User: The target is an ASCH domain-containing protein: MADLHLALKGEYFDAIKAGTKTEEYRLCTPYWMKRLASPFGLYDRIVLTRGYPHHDDADRRLVLPWQGYTIKQITHPHFGPDPVTVYAIGVRIDDMGHR

The starting nanobody is: QVQLQESGGGLVQPGSSLRLSCAASGFTLGDYFMAWVRQAPGKGPEWVSSILPGNDKTWYATSVKGRFSISRDNPSKTLYLQMNSLRPEDSAVYYCARLGSLTSISGHPYRGQGTQVTVSS

Predicted complex (target, then binder):
Amino acid sequence: MADLHLALKGEYFDAIKAGTKTEEYRLCTPYWMKRLASPFGLYDRIVLTRGYPHHDDADRRLVLPWQGYTIKQITHPHFGPDPVTVYAIGVRIDDMGHR
Amino acid sequence: QVQLQESGGGLVQPGSSLRLSCAASGFTLGDYFMAWVRQAPGKGPEWVSSILPGNDKTWYATSVKGRFSISRDNPSKTLYLQMNSLRPEDSAVYYCARLGSLTSISGHPYRGQGTQVTVSS
């Protein structure tokens, strides 16, 4: 079973846990292409952490089913006028289901 | 119906070149994020190269950068992988993949049946 691990700033982690943030962005780079650009279904779960907690700090960890991603172009002032391309990784809580 | 069909593989000696083709049907090739992914026997899949819809920006795995070149011809609905200076470690089944789109909220990844590349002396 393979898990994708994402470390997040606290405000983004807290928003995902509250259900108000449903997507997490990563720039399309060779690093993320290697991890995400596959037709073979690489992950079963996504593991989100609030920063870099100790491994036994369950309060700062959220495990979701893998939900895939979409690809978006956004403009960001710090990169100039040209669009940048991001993976928009699904992090919806309601997709966990109340098992 | 979405279909992808890879071709152009074969048995070649180290240092050789091959060009792989991927015939796409059932969708507009230029609207989609496309990739080449390879799988050697007993190994997990390895991302090789990607090409972005729209502006055709490209990315390469470090193991192939400078030797391989991805391109596409949208009118002929064909994606290509030019592979130069082939090495034995490039031996794998190569898959063409349709991953995502700028115009779709979600998409299911698709791949063809693959084409075998074997680099052996």
């Amino acid at each position: 079973m393979a898990d994708l691990h994402l470390a997040l700033k606290g405000e983004y982690f807290d928003a995902i846990k509250a259900g108000t943030k449903t997507e997490e962005y990563r720039l399309c780079t060779p690093y993320w292409m290697k991890r995400l650009a596959s037709p073979f279904g690489l992950y079963d779960r996504i593991v989100l952490t609030r920063g870099y907690p100790h491994h036994d700090d369950a309060d700062r960890r959220l495990v979701l089913p893998w939900q895939g991603y979409t690809i978006k172009q956004i403009t960001h002032p710090h990169f100039g006028p040209d669009p940048v391309t991001v993976y928009a990784i699904g992090v919806r809580i309601d997709d966990m289901g109340h098992r | 119906q979405v279909q992808l069909q890879e071709s152009g593989g074969g048995l070649v000696q180290p240092g050789s070149s091959l060009r792989l083709s991927c015939a796409a049907s059932g969708f507009t090739l230029g609207d989609y994020f496309m990739a080449w992914v390879r799988q050697a026997p007993g190994k997990g899949p390895e991302w090789v190269s990607s090409i972005l819809p729209g502006n055709d920006k490209t990315w390469y795995a470090t193991s192939v950068k400078g030797r391989f070149s991805i391109s596409r011809d949208n009118p002929s609905k064909t994606l290509y992988l030019q592979m130069n200076s082939l090495r034995p470690e490039d031996s794998a089944v190569y898959y063409c993949a349709r991953l995502g789109s700028l115009t779709s909220i979600s998409g299911h990844p698709y791949r063809g049946q693959g084409t075998q590349v074997t680099v052996s002396s």

Where do they meet?

Model: Numbering each chain sequentially, the binder's framework covers target Pro39 and Phe40 in a loop and Pro30 and Met33 on a helix, while its CDR loops reach target strand residues Ile71 and Tyr87. All structures and outcomes here are computed, not measured.

User: After changing binder phenylalanine 33 to glutamate and isoleucine 105 to tyrosine, how well does it bind?

Model: Phe33 in CDR1 rests against target Met33, Ile71 and Tyr87; Ile105 in CDR3 grazes Thr70. This candidate is predicted to bind better and becomes the parent sequence, the base for further changes. Glu33 hydrogen-bonds to target Tyr69 and Tyr87, and Tyr105 to target Glu23 and Arg92. Either change could explain the gain.

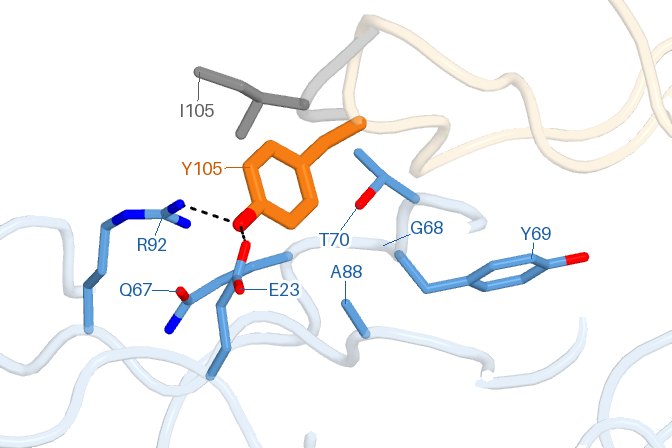
Isoleucine 105 (gray, overlaid) to tyrosine (orange), with target residues including Glu23, Tyr69 and Arg92 (blue). Here and below, any dashes link polar atoms that lie close in one sampled model; the description keeps to bonds found in a majority of the models.

User: Does proline 109 to leucine affect binding at all?

Model: Pro109 in CDR3 meets target Ser38, Pro39 and Gly41. The change weakens predicted binding. Leucine contacts target Phe40 instead, and binder Ala97 and Arg111 lose target Pro39, suggesting a poorer fit around that loop.

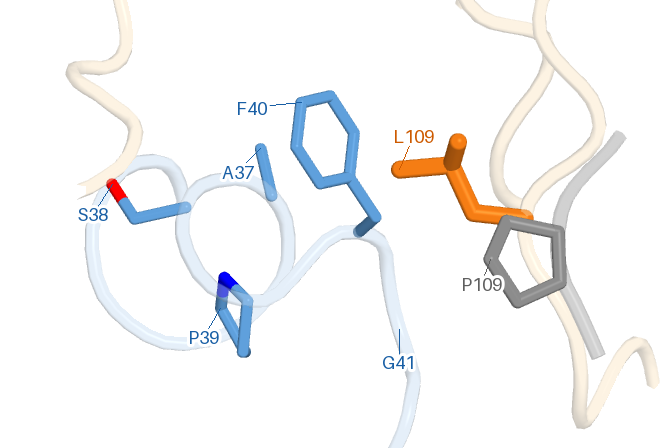
Proline 109 to leucine, beside target Pro39 and Phe40.

User: How would leucine 102 to glutamate, serine 104 to aspartate and tyrosine 105 to threonine fare?

Model: Within CDR3, Leu102 touches target Ile71, Ser104 grazes Tyr69 and Thr70, and Tyr105 bonds to Glu23 and Arg92. This candidate likely fares far worse. No reliable pose emerges, so blaming the lost tyrosine ring is only a guess.

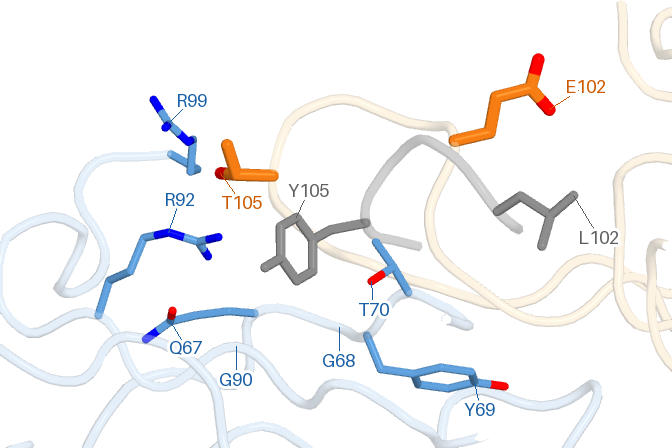
Tyrosine 105 to threonine and leucine 102 to glutamate, overlaid near target Thr70 and Arg92.

User: What does glutamate 33 to leucine do to affinity?

Model: Glu33 bonds to target Tyr69 and Tyr87. Predicted affinity stays about the same, and the parent sequence stands. Leucine loses those bonds but still lies against target Ile71 and Tyr87, so hydrophobic contact may compensate.

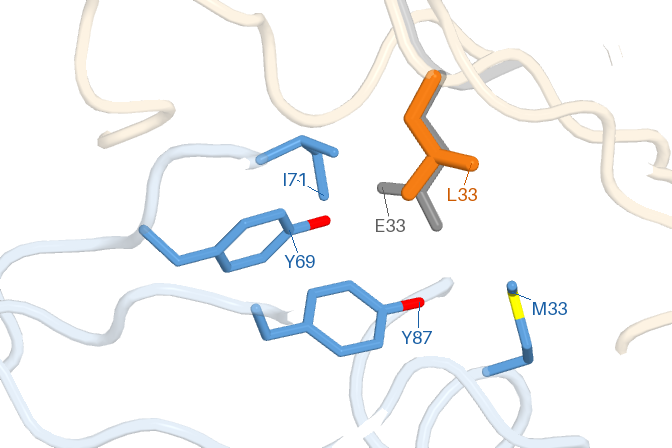
Glutamate 33 to leucine, beside target Ile71 and Tyr87.

User: Does binding improve with glutamate 33 to aspartate, glycine 100 to isoleucine and tyrosine 105 to phenylalanine?

Model: Glu33 and the backbone of CDR3's Gly100 bond to target Tyr69, and Tyr105 to target Glu23 and Arg92. Predicted binding declines sharply. Asp33 keeps only target Ile71, Ile100 meets Tyr69 and Thr70, and Phe105 just brushes Gln67. CDR3 loses backbone bonds to the target strand, suggesting it is displaced.

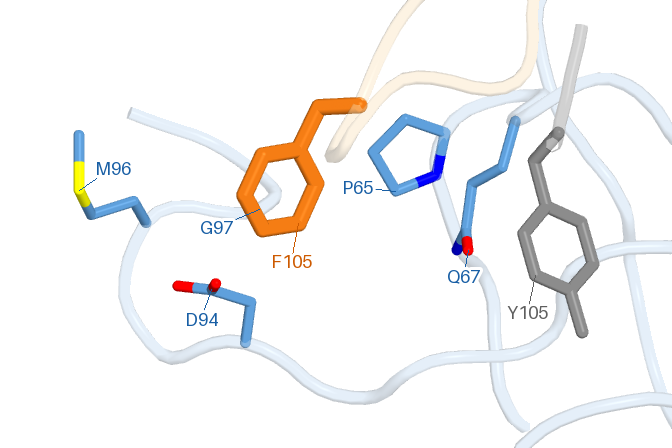
Tyrosine 105 to phenylalanine, overlaid near target Pro65 and Gln67.

User: How does glutamate 33 to valine fare?

Model: Glu33 reaches target Tyr69, Ile71 and Tyr87. Valine is predicted to fare worse. It keeps only Ile71, apparently being too short to reach Tyr87 as leucine does.

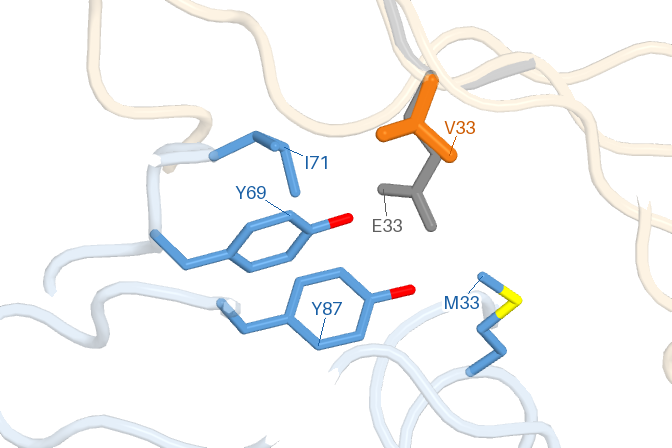
Glutamate 33 to valine, beside target Ile71 and Tyr87.

User: After histidine 108 to serine, how well does it bind?

Model: His108 in CDR3 has no lasting target contact. The candidate is expected to bind better and becomes the parent sequence. Serine has none either, and binder Tyr105 loses packing against target Glu23, so contacts don't explain the gain.

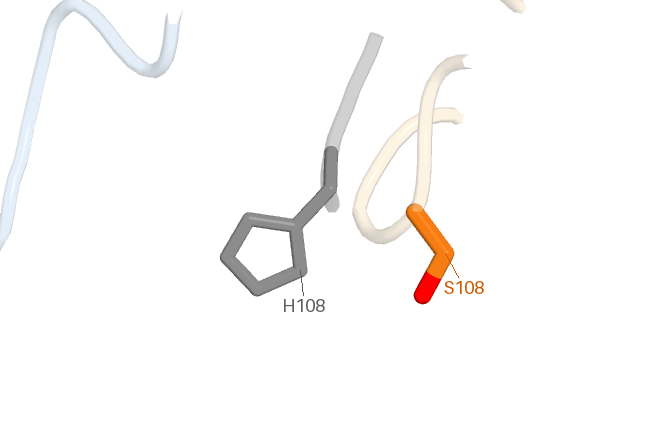
Histidine 108 to serine, with no target residue nearby.

User: Does leucine 102 to threonine, with serine 108 back to histidine, do anything?

Model: Leu102 skims target Thr70 and Ile71; Ser108 holds nothing steadily. The pair is predicted to be neutral and is not kept. Contacts stay similar, though opposing effects could be cancelling.

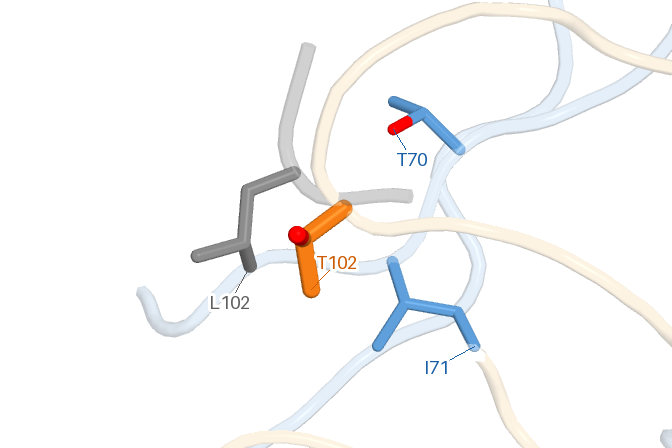
Leucine 102 to threonine, beside target Thr70 and Ile71.

User: How would serine 104 to aspartate fare alone?

Model: Ser104 lightly touches target Tyr69 and Thr70. Aspartate is likely on par and is not kept. It remains peripheral, perhaps why the charge is tolerated, while binder Tyr105 gains packing against target Glu23 and Arg92.

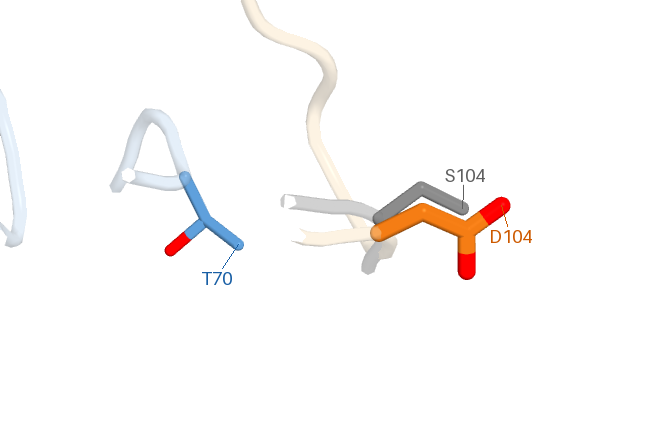
Serine 104 to aspartate, beside target Thr70.

User: What do glycine 100 to glutamate, serine 106 to leucine and proline 109 to histidine do to affinity?

Model: Gly100 grazes target Tyr69 and Ile71, Ser106 pairs with Tyr69's backbone, and Pro109 meets Pro39. Predicted affinity falls greatly. Larger side chains may crowd CDR3, but no dependable pose is available to show it.

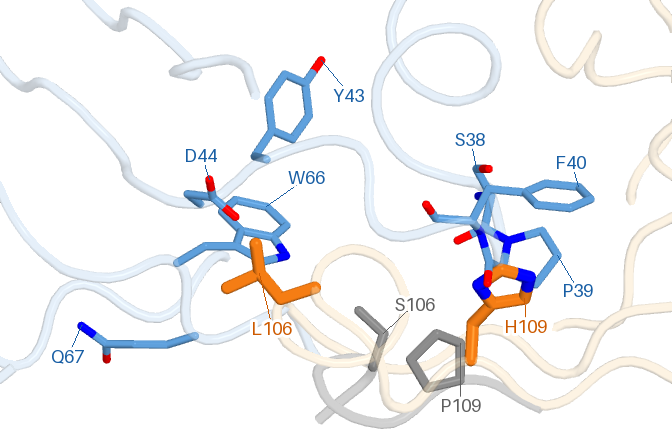
Serine 106 to leucine and proline 109 to histidine, overlaid near target Pro39 and Trp66.

User: Does binding improve with leucine 99 to phenylalanine and proline 109 to tyrosine?

Model: Leu99 in CDR3 contacts target Ala37 and Ser38, and Pro109 contacts Pro39. Predicted binding declines steeply. Both new rings reach target Phe40, with Tyr109 bonding to its backbone, but binder Val37 and Ala97 lose target Pro39. The added bulk may unseat that loop.

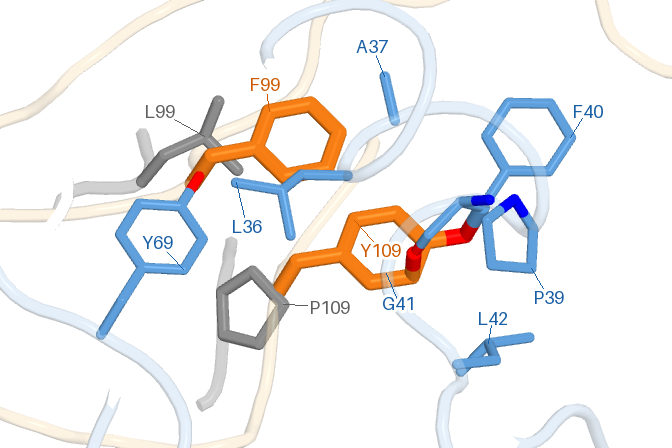
Leucine 99 to phenylalanine and proline 109 to tyrosine, around target Pro39 and Phe40.

User: How does proline 53 to glutamate fare?

Model: Pro53 in CDR2 leans on target Ile71. Glutamate is predicted to fare far worse. Its pose is uncertain; lost rigidity or a charge beside a hydrophobic residue could be responsible.

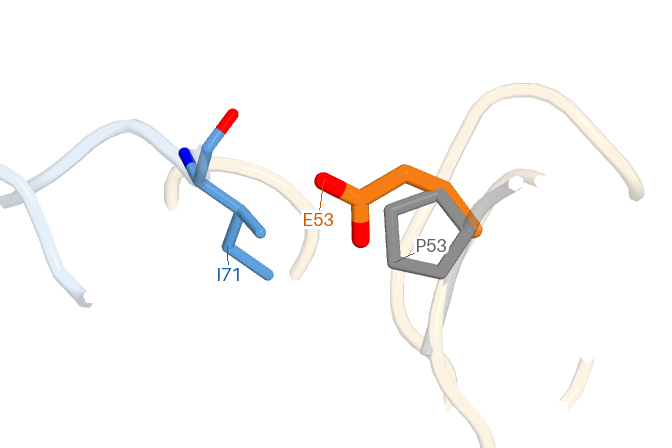
Proline 53 to glutamate, overlaid near target Ile71.

User: After leucine 102 to proline, how well does it bind?

Model: Leu102 only brushes target Thr70 and Ile71. The candidate is predicted to bind better, and proline joins the parent sequence. Contacts are unchanged, so its ring may help by restraining CDR3's backbone.

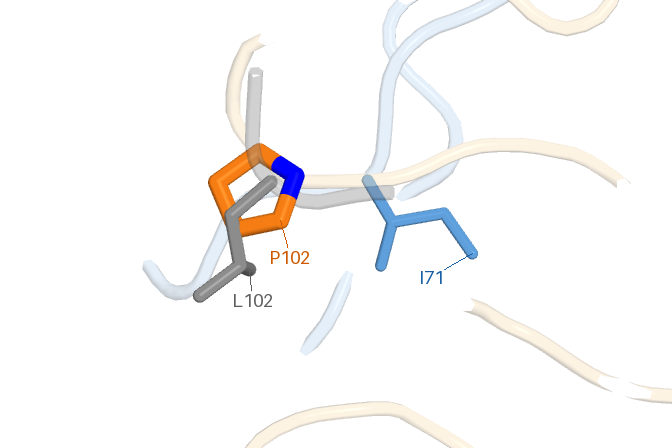
Leucine 102 to proline, beside target Ile71.

User: Do serine 106 to valine, glycine 107 to lysine and proline 109 to glycine affect binding?

Model: Ser106 bonds to target Tyr69, Gly107 skims Gln67 and Gly68, and Pro109 touches Pro39. Together the changes strengthen predicted binding, and all are kept. Val106 retains the backbone pairing, Lys107 lies against target Gln67 and bonds through its own backbone to Trp66, and Gly109 loses contact. Longer pairing along the target may help, though no change is isolated.

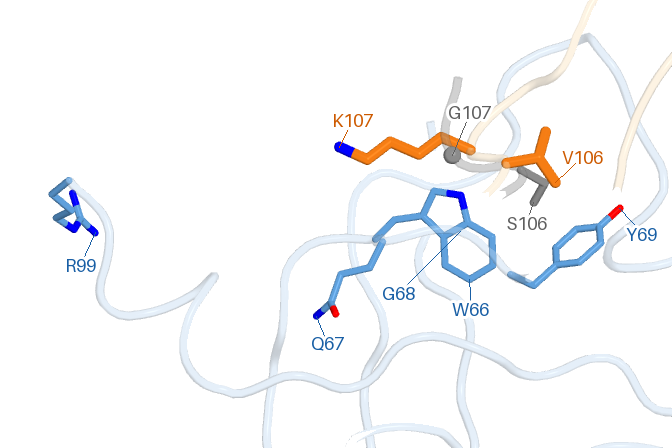
Serine 106 to valine and glycine 107 to lysine, along target Trp66, Gln67 and Tyr69.

User: How would glutamate 33 to tryptophan, glycine 100 to proline and lysine 107 to glutamine fare?

Model: Glu33 bonds to target Tyr69 and Tyr87, Gly100 grazes Tyr69, and Lys107 bonds to Trp66. This candidate likely fares far worse. Pro100 and Gln107 touch target Tyr69 and Trp66 respectively, without hydrogen bonds. Trp33 loses target Tyr87 and meets Met33, which binder Ser50 and Leu52 lose, suggesting crowding.

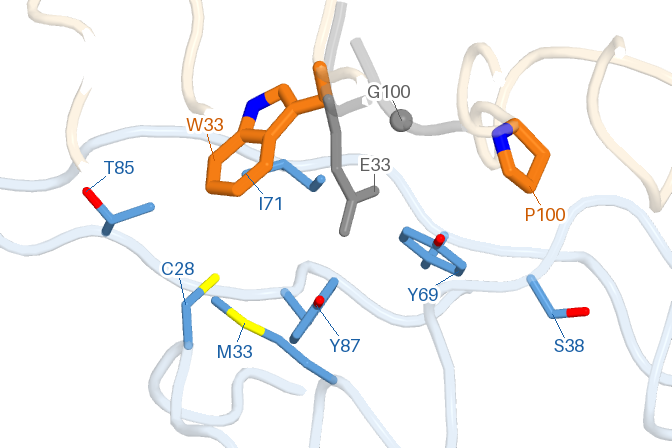
Glutamate 33 to tryptophan and glycine 100 to proline, near target Met33, Tyr69 and Tyr87.

User: What does proline 102 to valine do to affinity?

Model: Pro102 skims target Thr70 and Ile71. Valine reduces predicted affinity. It skims the same residues, but contacts shift elsewhere, consistent with proline setting the loop's shape.

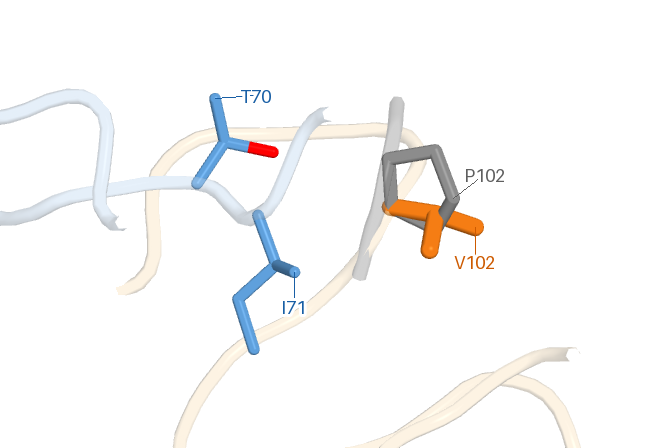
Proline 102 to valine, beside target Thr70 and Ile71.

User: Which candidate is best overall?

Model: The one carrying Glu33, Pro102, Tyr105, Val106, Lys107, Ser108 and Gly109 has a confidently modelled interface and is predicted to bind far better than the start: QVQLQESGGGLVQPGSSLRLSCAASGFTLGDYEMAWVRQAPGKGPEWVSSILPGNDKTWYATSVKGRFSISRDNPSKTLYLQMNSLRPEDSAVYYCARLGSPTSYVKSGYRGQGTQVTVSS

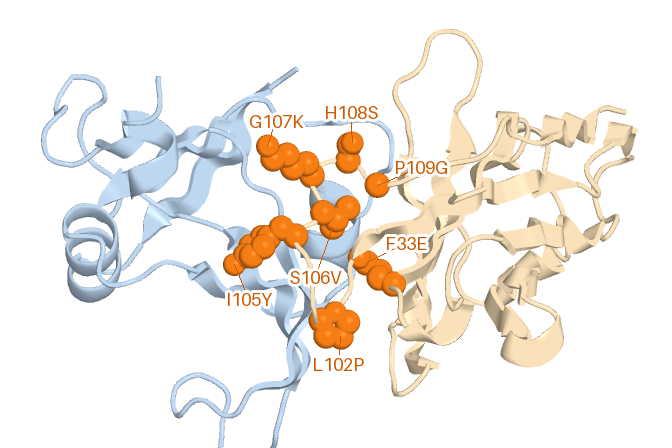
The final complex, with target pale blue, binder pale orange and changed side chains as orange spheres.

User: What does this target want from a binder?

Model: The predictions favor hydrophobic cover, with binder Trp47 and Trp59 over target Pro30 and Met33, and binder Val37, Pro45, Tyr95 and Ala97 around target Pro39 and Phe40. They favor backbone bonds from binder 101, 106 and 107 to target Ile71, Tyr69 and Trp66, and tyrosine at 105 reaching target Glu23 and Arg92, although that position never changes alone. Binder position 33 suits glutamate or leucine, both reaching target Tyr87; 53 and 102 suit proline, and 108 serine.

They disfavor valine at 33 or 102, glutamate at 53 and bulky residues at 109. Keeping Gly100 looks prudent, since every candidate replacing it fares far worse, though always alongside other changes.